Mutating a minibinder against SsgB

The target is the sporulation-specific cell division protein SsgB from actinomycetes.

Target sequence: MSSVIDQAVQARLIAIAPRSQVIPASLRYDRADPFAVRLVFPPAASLDGAEVTWTFGRELLEEGLRRPAGAGDVQIWPYDADAVVVEFHAAGGMAVVQFETQELSTFLTRTYELVAQGDEARHLDVEADLAALLREA

Starting binder sequence: SRFYEMIYRQLSKMAQFFEDNGNEELAEAALDVLDFYDEDEEEFYEAAEEFFNELDDDEFRDYFFYILLSR

All structures and effects on binding described here are computed, and none has been tested experimentally.

Trial 1 applies R71Q to the starting binder, the initial template. The binder's terminal Arg71 hydrogen-bonds to the backbone of target Thr53 and lies against target Trp54. Predicted binding is essentially unchanged, so the template stays. Glutamine makes the same contacts, suggesting that they need no positive charge.

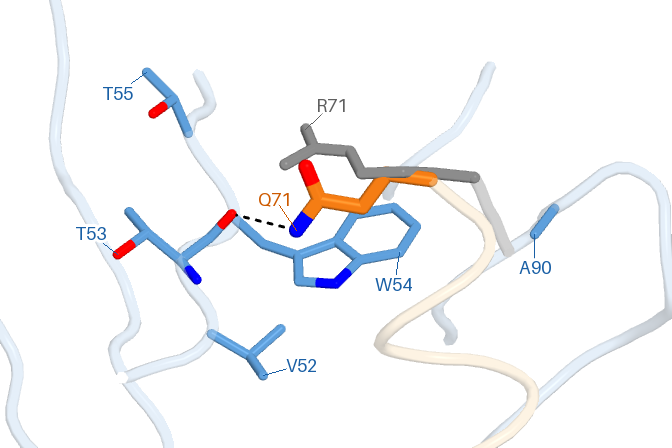
R71Q near target Thr53 and Trp54, with the old side chain gray, the new one orange and target residues blue. The close-ups each come from a single predicted structure, whose polar contacts are dashed; some don't hold up in repeat predictions, and the text doesn't count them.

Trial 2 combines I67L, L69V and R71M. In the binder's fourth helix, Ile67 covers target Gly92 through Ala95 and Leu69 touches target Leu47 and Val52, with Arg71 just beyond. The variant is a far poorer predicted binder and is dropped. It cannot be placed reliably on SsgB, so its contacts offer no explanation.

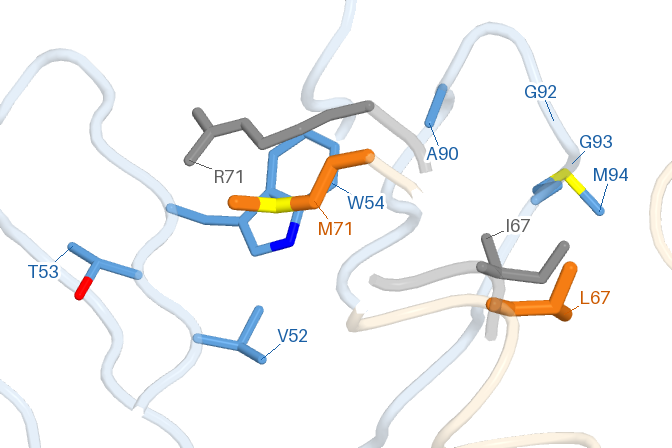
R71M and I67L with target residues including Thr53, Trp54, Gly93 and Met94.

Trial 3 makes R2E, F60Y and L68M. Binder Arg2, in the first helix, contacts target Gln75 and Trp77 and forms a salt bridge with Glu87. In the fourth helix, Phe60 rests on target Leu13, Ile14 and Gln21, while Leu68 meets target Phe41, Trp54 and Phe88. Predicted binding is reduced, and the template is kept. Glu2 loses the links to Gln75 and Glu87, Tyr60 trades its Gln21 contact for a hydrogen bond to the Leu13 backbone, and Met68 keeps its aromatic neighbors but loses a backbone hydrogen bond to Trp54. Any of these could contribute.

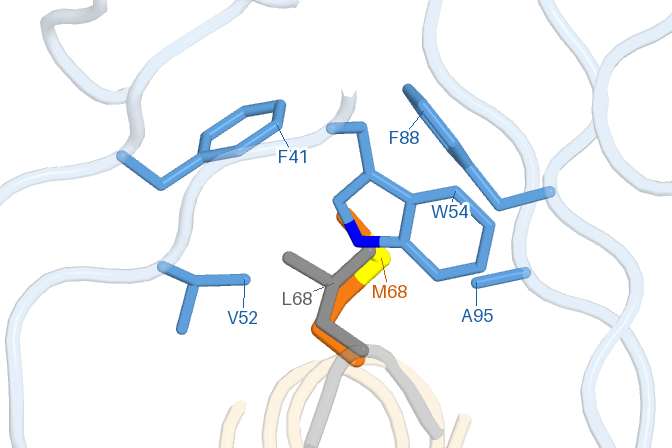
L68M with target Phe41, Val52, Trp54, Phe88 and Ala95.

Trial 4 introduces R9K, E49V and F65K. Binder Arg9 touches target Met94, Glu49 in the third helix touches target Pro18, and Phe65 in the fourth sits against target Ile23, Phe41 and Ala44. The combination is expected to hurt binding and is discarded. Lys9 retains Met94, Val49 meets target Ile16 instead, and Lys65 moves to target Ala45 through Leu47. Taking a ring off a nonpolar patch is a plausible cost, though not isolated here.

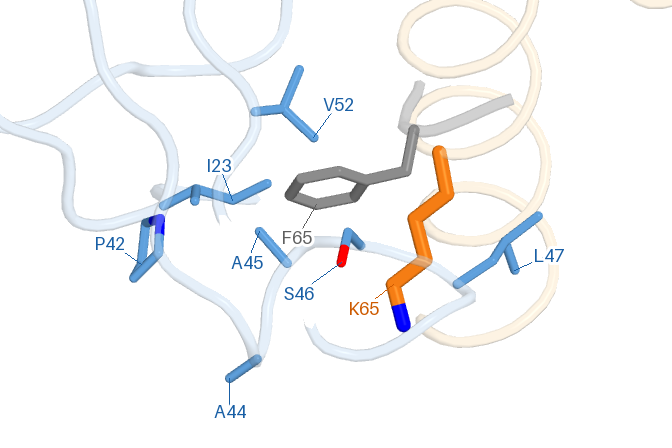
F65K with target residues including Ile23, Ala44, Ser46 and Leu47.

Trial 5 tests D57E, L69P and R71H. Binder Asp57, early in the fourth helix, pairs with target Arg19 and hydrogen-bonds to Gln21; Leu69 and Arg71 lie along the target's Val52 to Trp54 strand. The variant scores below the template and is set aside. Glu57 loses both polar links, Pro69 shifts to Trp54, and His71 only grazes the strand. Proline, lacking a backbone NH, may also disturb the helix end.

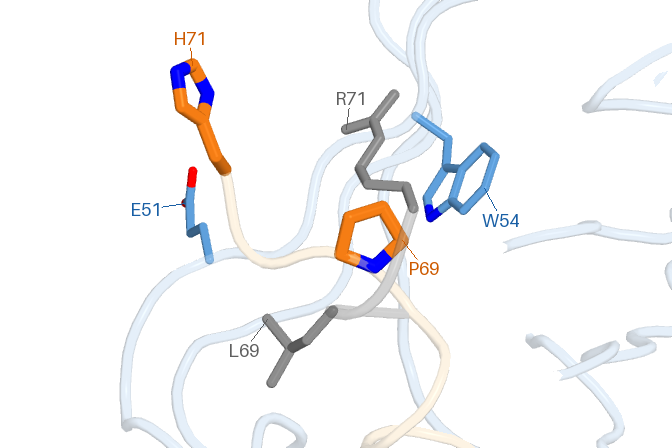
R71H and L69P near target Glu51 and Trp54, with the old binder laid onto the new pose.

Trial 6 brings together Q10V, Y63Q and R71V. Binder Gln10, in the first helix, brushes target Met94 through Val96, while Tyr63 and Arg71 hydrogen-bond to the target backbone at Met94 and Thr53, respectively. Predicted binding falls sharply, and the template stands. No dependable binding arrangement emerges, leaving the cause unresolved.

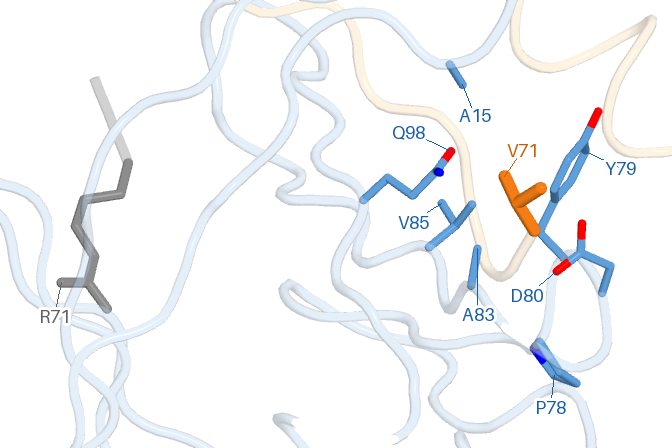
R71V with target residues including Pro78, Tyr79 and Asp80, the variant laid onto the earlier design's pose.

Trial 7 alters the first helix with R2N, F3V and R9V. Binder Phe3 nestles among target Ala15, Ile16, Trp77 and Tyr79; Arg2 also reaches Trp77, and Arg9 reaches target Met94. These mutations are predicted to diminish binding greatly and are rejected. Asn2 and Val9 make no lasting contact, Val3 only skims Ile16, and binder Met6 leaves target Trp77 and Val96. The shorter side chains probably cannot hold this helix against SsgB.

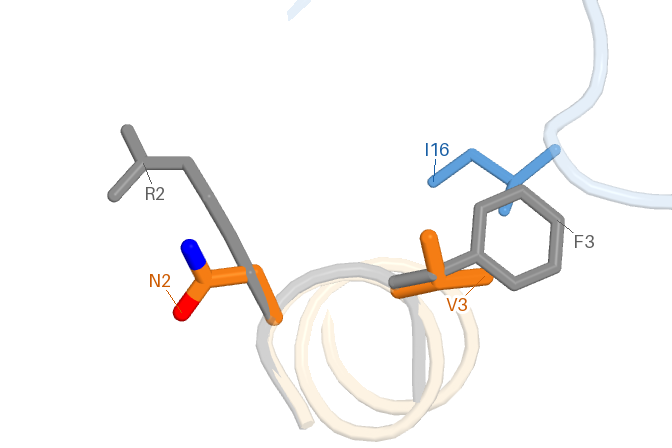
F3V and R2N near target Ile16, with the old binder laid onto the new pose.

Trial 8 makes Q10L alone, at the binder glutamine that lightly touches target Met94 through Val96. Predicted binding is greatly improved, and this variant becomes the template. Leu10 merely grazes Met94, and binder Arg2 loses its polar links, so the contacts do not explain the gain. Leucine may stabilize the binder's helices, since it is nonpolar and, unlike the valine of trial 6, a good helix former.

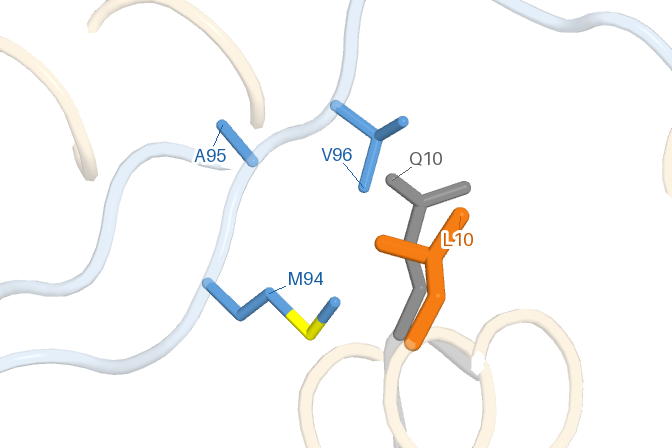
Q10L beside target Met94, Ala95 and Val96.

Trial 9 tests F65A. In the new template, binder Phe65 spans target Ile23, Phe41, Ala44 and Leu47. The mutant scores far below the template and is dropped. Ala65 reaches only Leu47, and binder Leu68 loses its backbone hydrogen bond to target Trp54. This patch seems to need a large nonpolar side chain, consistent with trial 4.

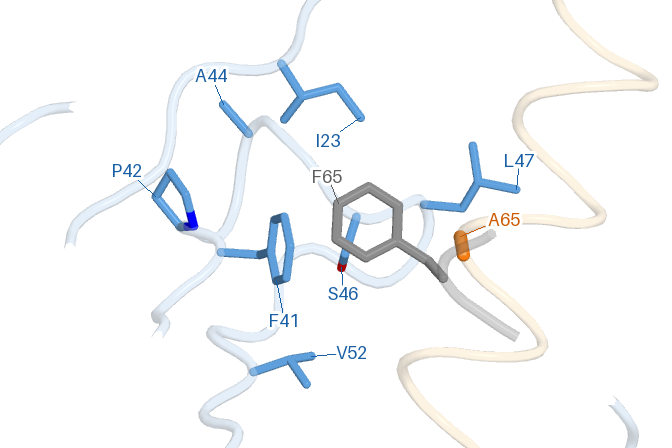
F65A with target residues including Ile23, Phe41, Ala44 and Leu47.

Trial 10 makes R71Y, where the binder's arginine now just leans on target Trp54. The mutation is expected to hurt binding badly and is not retained. Tyr71 touches Trp54 and target Asp73, while binder Phe65 loses target Phe41 and Ile67 loses target Gly92. A rigid ring may be harder to accommodate than flexible arginine or glutamine, although these small shifts hardly explain so large a drop.

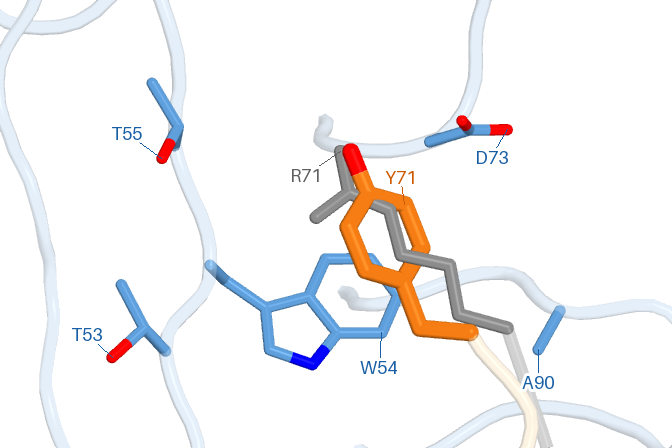
R71Y with target residues including Thr53, Trp54 and Asp73.

Trial 11 combines I67R, L68A and R71Y. Binder Ile67 covers target Gly92 through Ala95, Leu68 fills the space among target Phe41, Val52, Trp54 and Phe88, and Arg71 adjoins Trp54. Predicted binding is much reduced, leaving the template in place. The binder shifts: Arg67 scarcely reaches Gly92, Ala68 moves to target Met94 and Ala95, and Tyr71 finds no stable partner. Lost nonpolar packing probably matters, but R71Y is already costly alone.

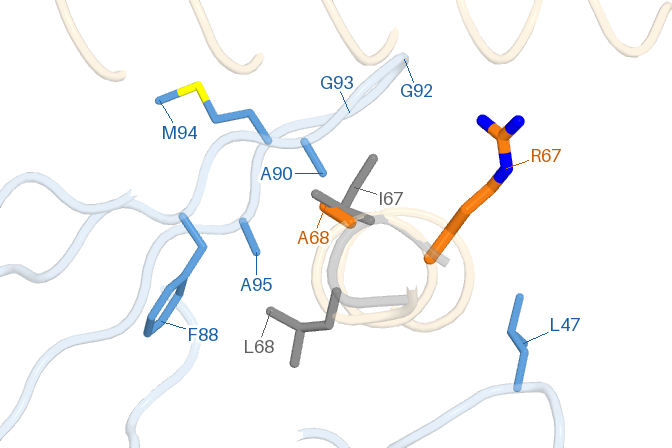
L68A and I67R with target residues including Phe88, Gly92, Met94 and Ala95.

Trial 12 applies F64N, L68I and R71Y. Binder Phe64 sits among target Leu13, Ile23, Phe41, Ala95 and Val97, with Leu68 and Arg71 farther along by target Trp54. This is a much poorer predicted binder and is discarded. Asn64 keeps only Leu13, Ile68 packs against Phe41 and Ala95 while retaining the backbone bond to Trp54, and Tyr71 meets Trp54 and target Asp73. A small amide likely suits the hydrophobic pocket poorly, though R71Y again obscures the cause.

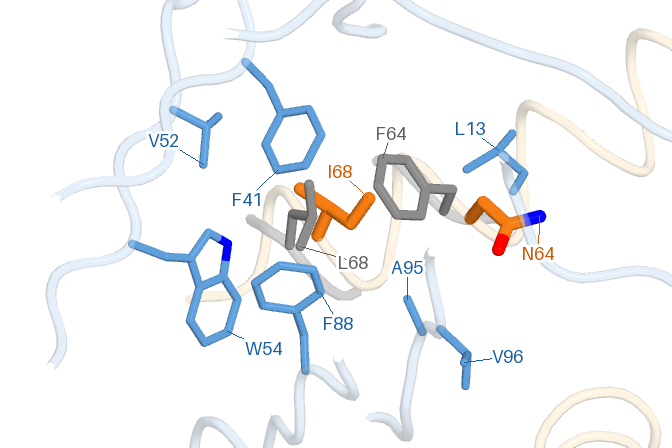
L68I and F64N with target residues including Leu13, Phe41, Trp54 and Phe88.

Trial 13 introduces K13S, L68I and R71Q. Binder Lys13, in the first helix, touches target Gly93, Leu68 occupies the pocket by target Phe41, Trp54 and Phe88, and Arg71 rests on Trp54. Together they are predicted to boost binding, and all enter the template. Ser13 hydrogen-bonds to the backbone of target Met94, Gln71 does so at target Thr53, and Ile68 preserves the leucine's contacts. Binder Phe64 also gains Phe88, while Phe65 loses Phe41. The added hydrogen bonds may help, but no single mutation can be credited.

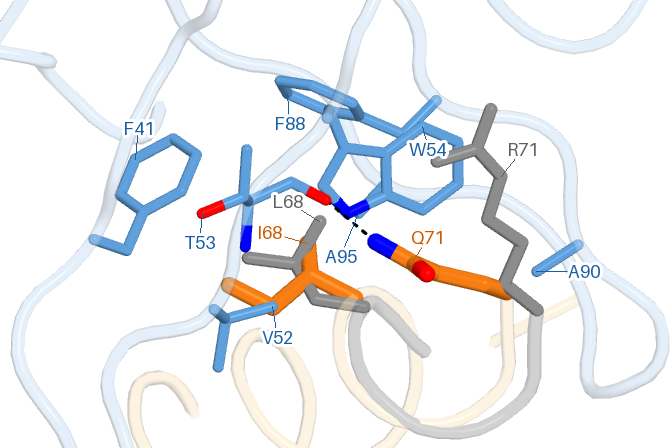
L68I and R71Q with target residues including Phe41, Thr53, Trp54 and Phe88.

Trial 14 tests R61Q. Binder Arg61, in the fourth helix, hydrogen-bonds to target Gln21 and lies against target Ile23. The variant scores about level with the template, which is kept. Gln61 retains Ile23 without the hydrogen bond, so that bond appears dispensable.

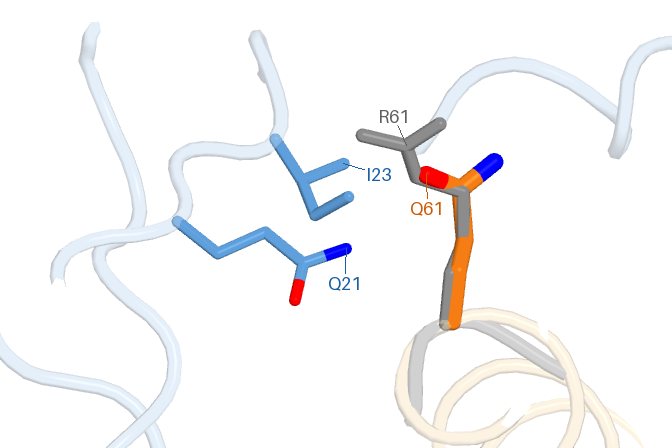
R61Q beside target Gln21 and Ile23.

Trial 15 makes I67V, at the binder isoleucine covering target Gly92 through Ala95. Predicted binding is virtually unchanged, and the template remains. Val67 gives up only Gly92, while binder Ser70 gains target Ala91. A smaller branched, nonpolar side chain seems sufficient.

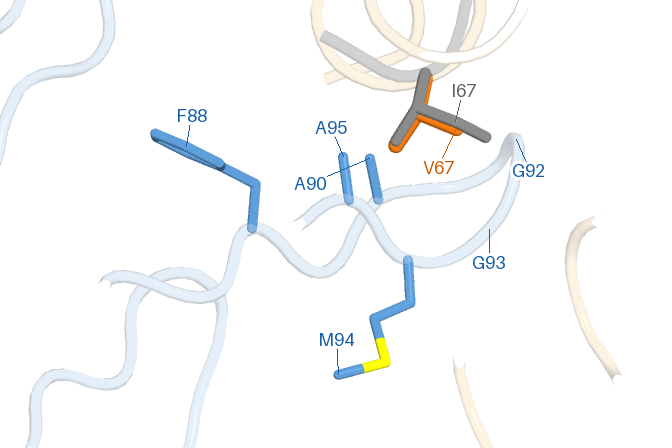
I67V with target residues including Gly92, Gly93, Met94 and Ala95.

Trial 16 combines S13L, R61E and I67L. Binder Ser13 bonds to the backbone of target Met94, Arg61 contacts target Gln21 and Ile23, and Ile67 covers target Gly92 through Ala95. Predicted binding is greatly reduced, and the variant is rejected. Leu13 packs on Gly93 and Met94 without the hydrogen bond, Glu61 only brushes target Leu13, and Leu67 loses Gly92. Since trials 14 and 15 tolerate losing the Gln21 bond and the Gly92 contact, the missing serine, the new negative charge or leucine's different shape are likelier causes.

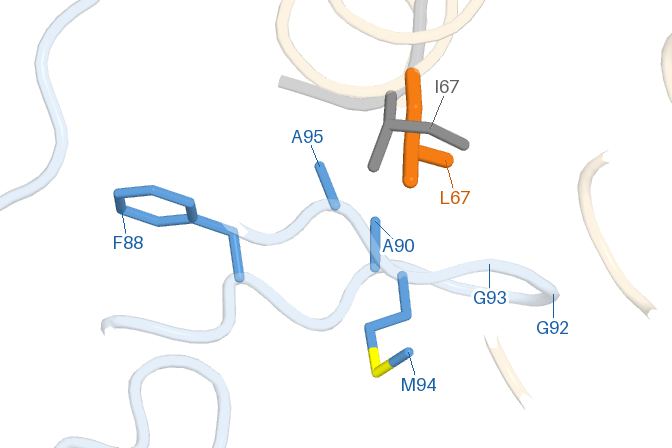
I67L with target residues including Phe88, Gly92, Met94 and Ala95.

The best design overall comes from trial 13 and carries Q10L, K13S, L68I and R71Q. It is a far better predicted binder than the starting sequence, with a confidently modeled interface.

Final binder sequence: SRFYEMIYRLLSSMAQFFEDNGNEELAEAALDVLDFYDEDEEEFYEAAEEFFNELDDDEFRDYFFYIILSQ

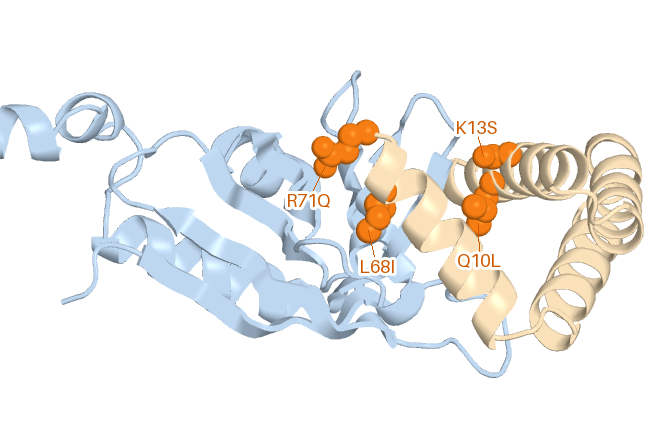
The final complex, with the target pale blue, the binder pale orange and side chains that differ from the start as orange spheres.

Against SsgB, the predictions favor a nonpolar face on the binder's fourth helix: phenylalanine at 64 and 65 for the surface around target Ile23 and Phe41, isoleucine or valine at 67 over Gly93 through Ala95, and isoleucine or leucine at 68 between Phe41, Trp54 and Phe88. On the first helix, they favor leucine at 10 and keeping Phe3 and Met6 against target Trp77. Ser13, Tyr63 and Gln71 supply hydrogen bonds to the target backbone, while a positive charge at 61 or 71 appears optional. The clearest mutations to avoid are alanine at 65 and tyrosine at 71, each predicted to be costly alone. Small or charged replacements at 3, 64, 67 and 68, and proline at 69, also look unfavorable, although that evidence comes only from combined mutations.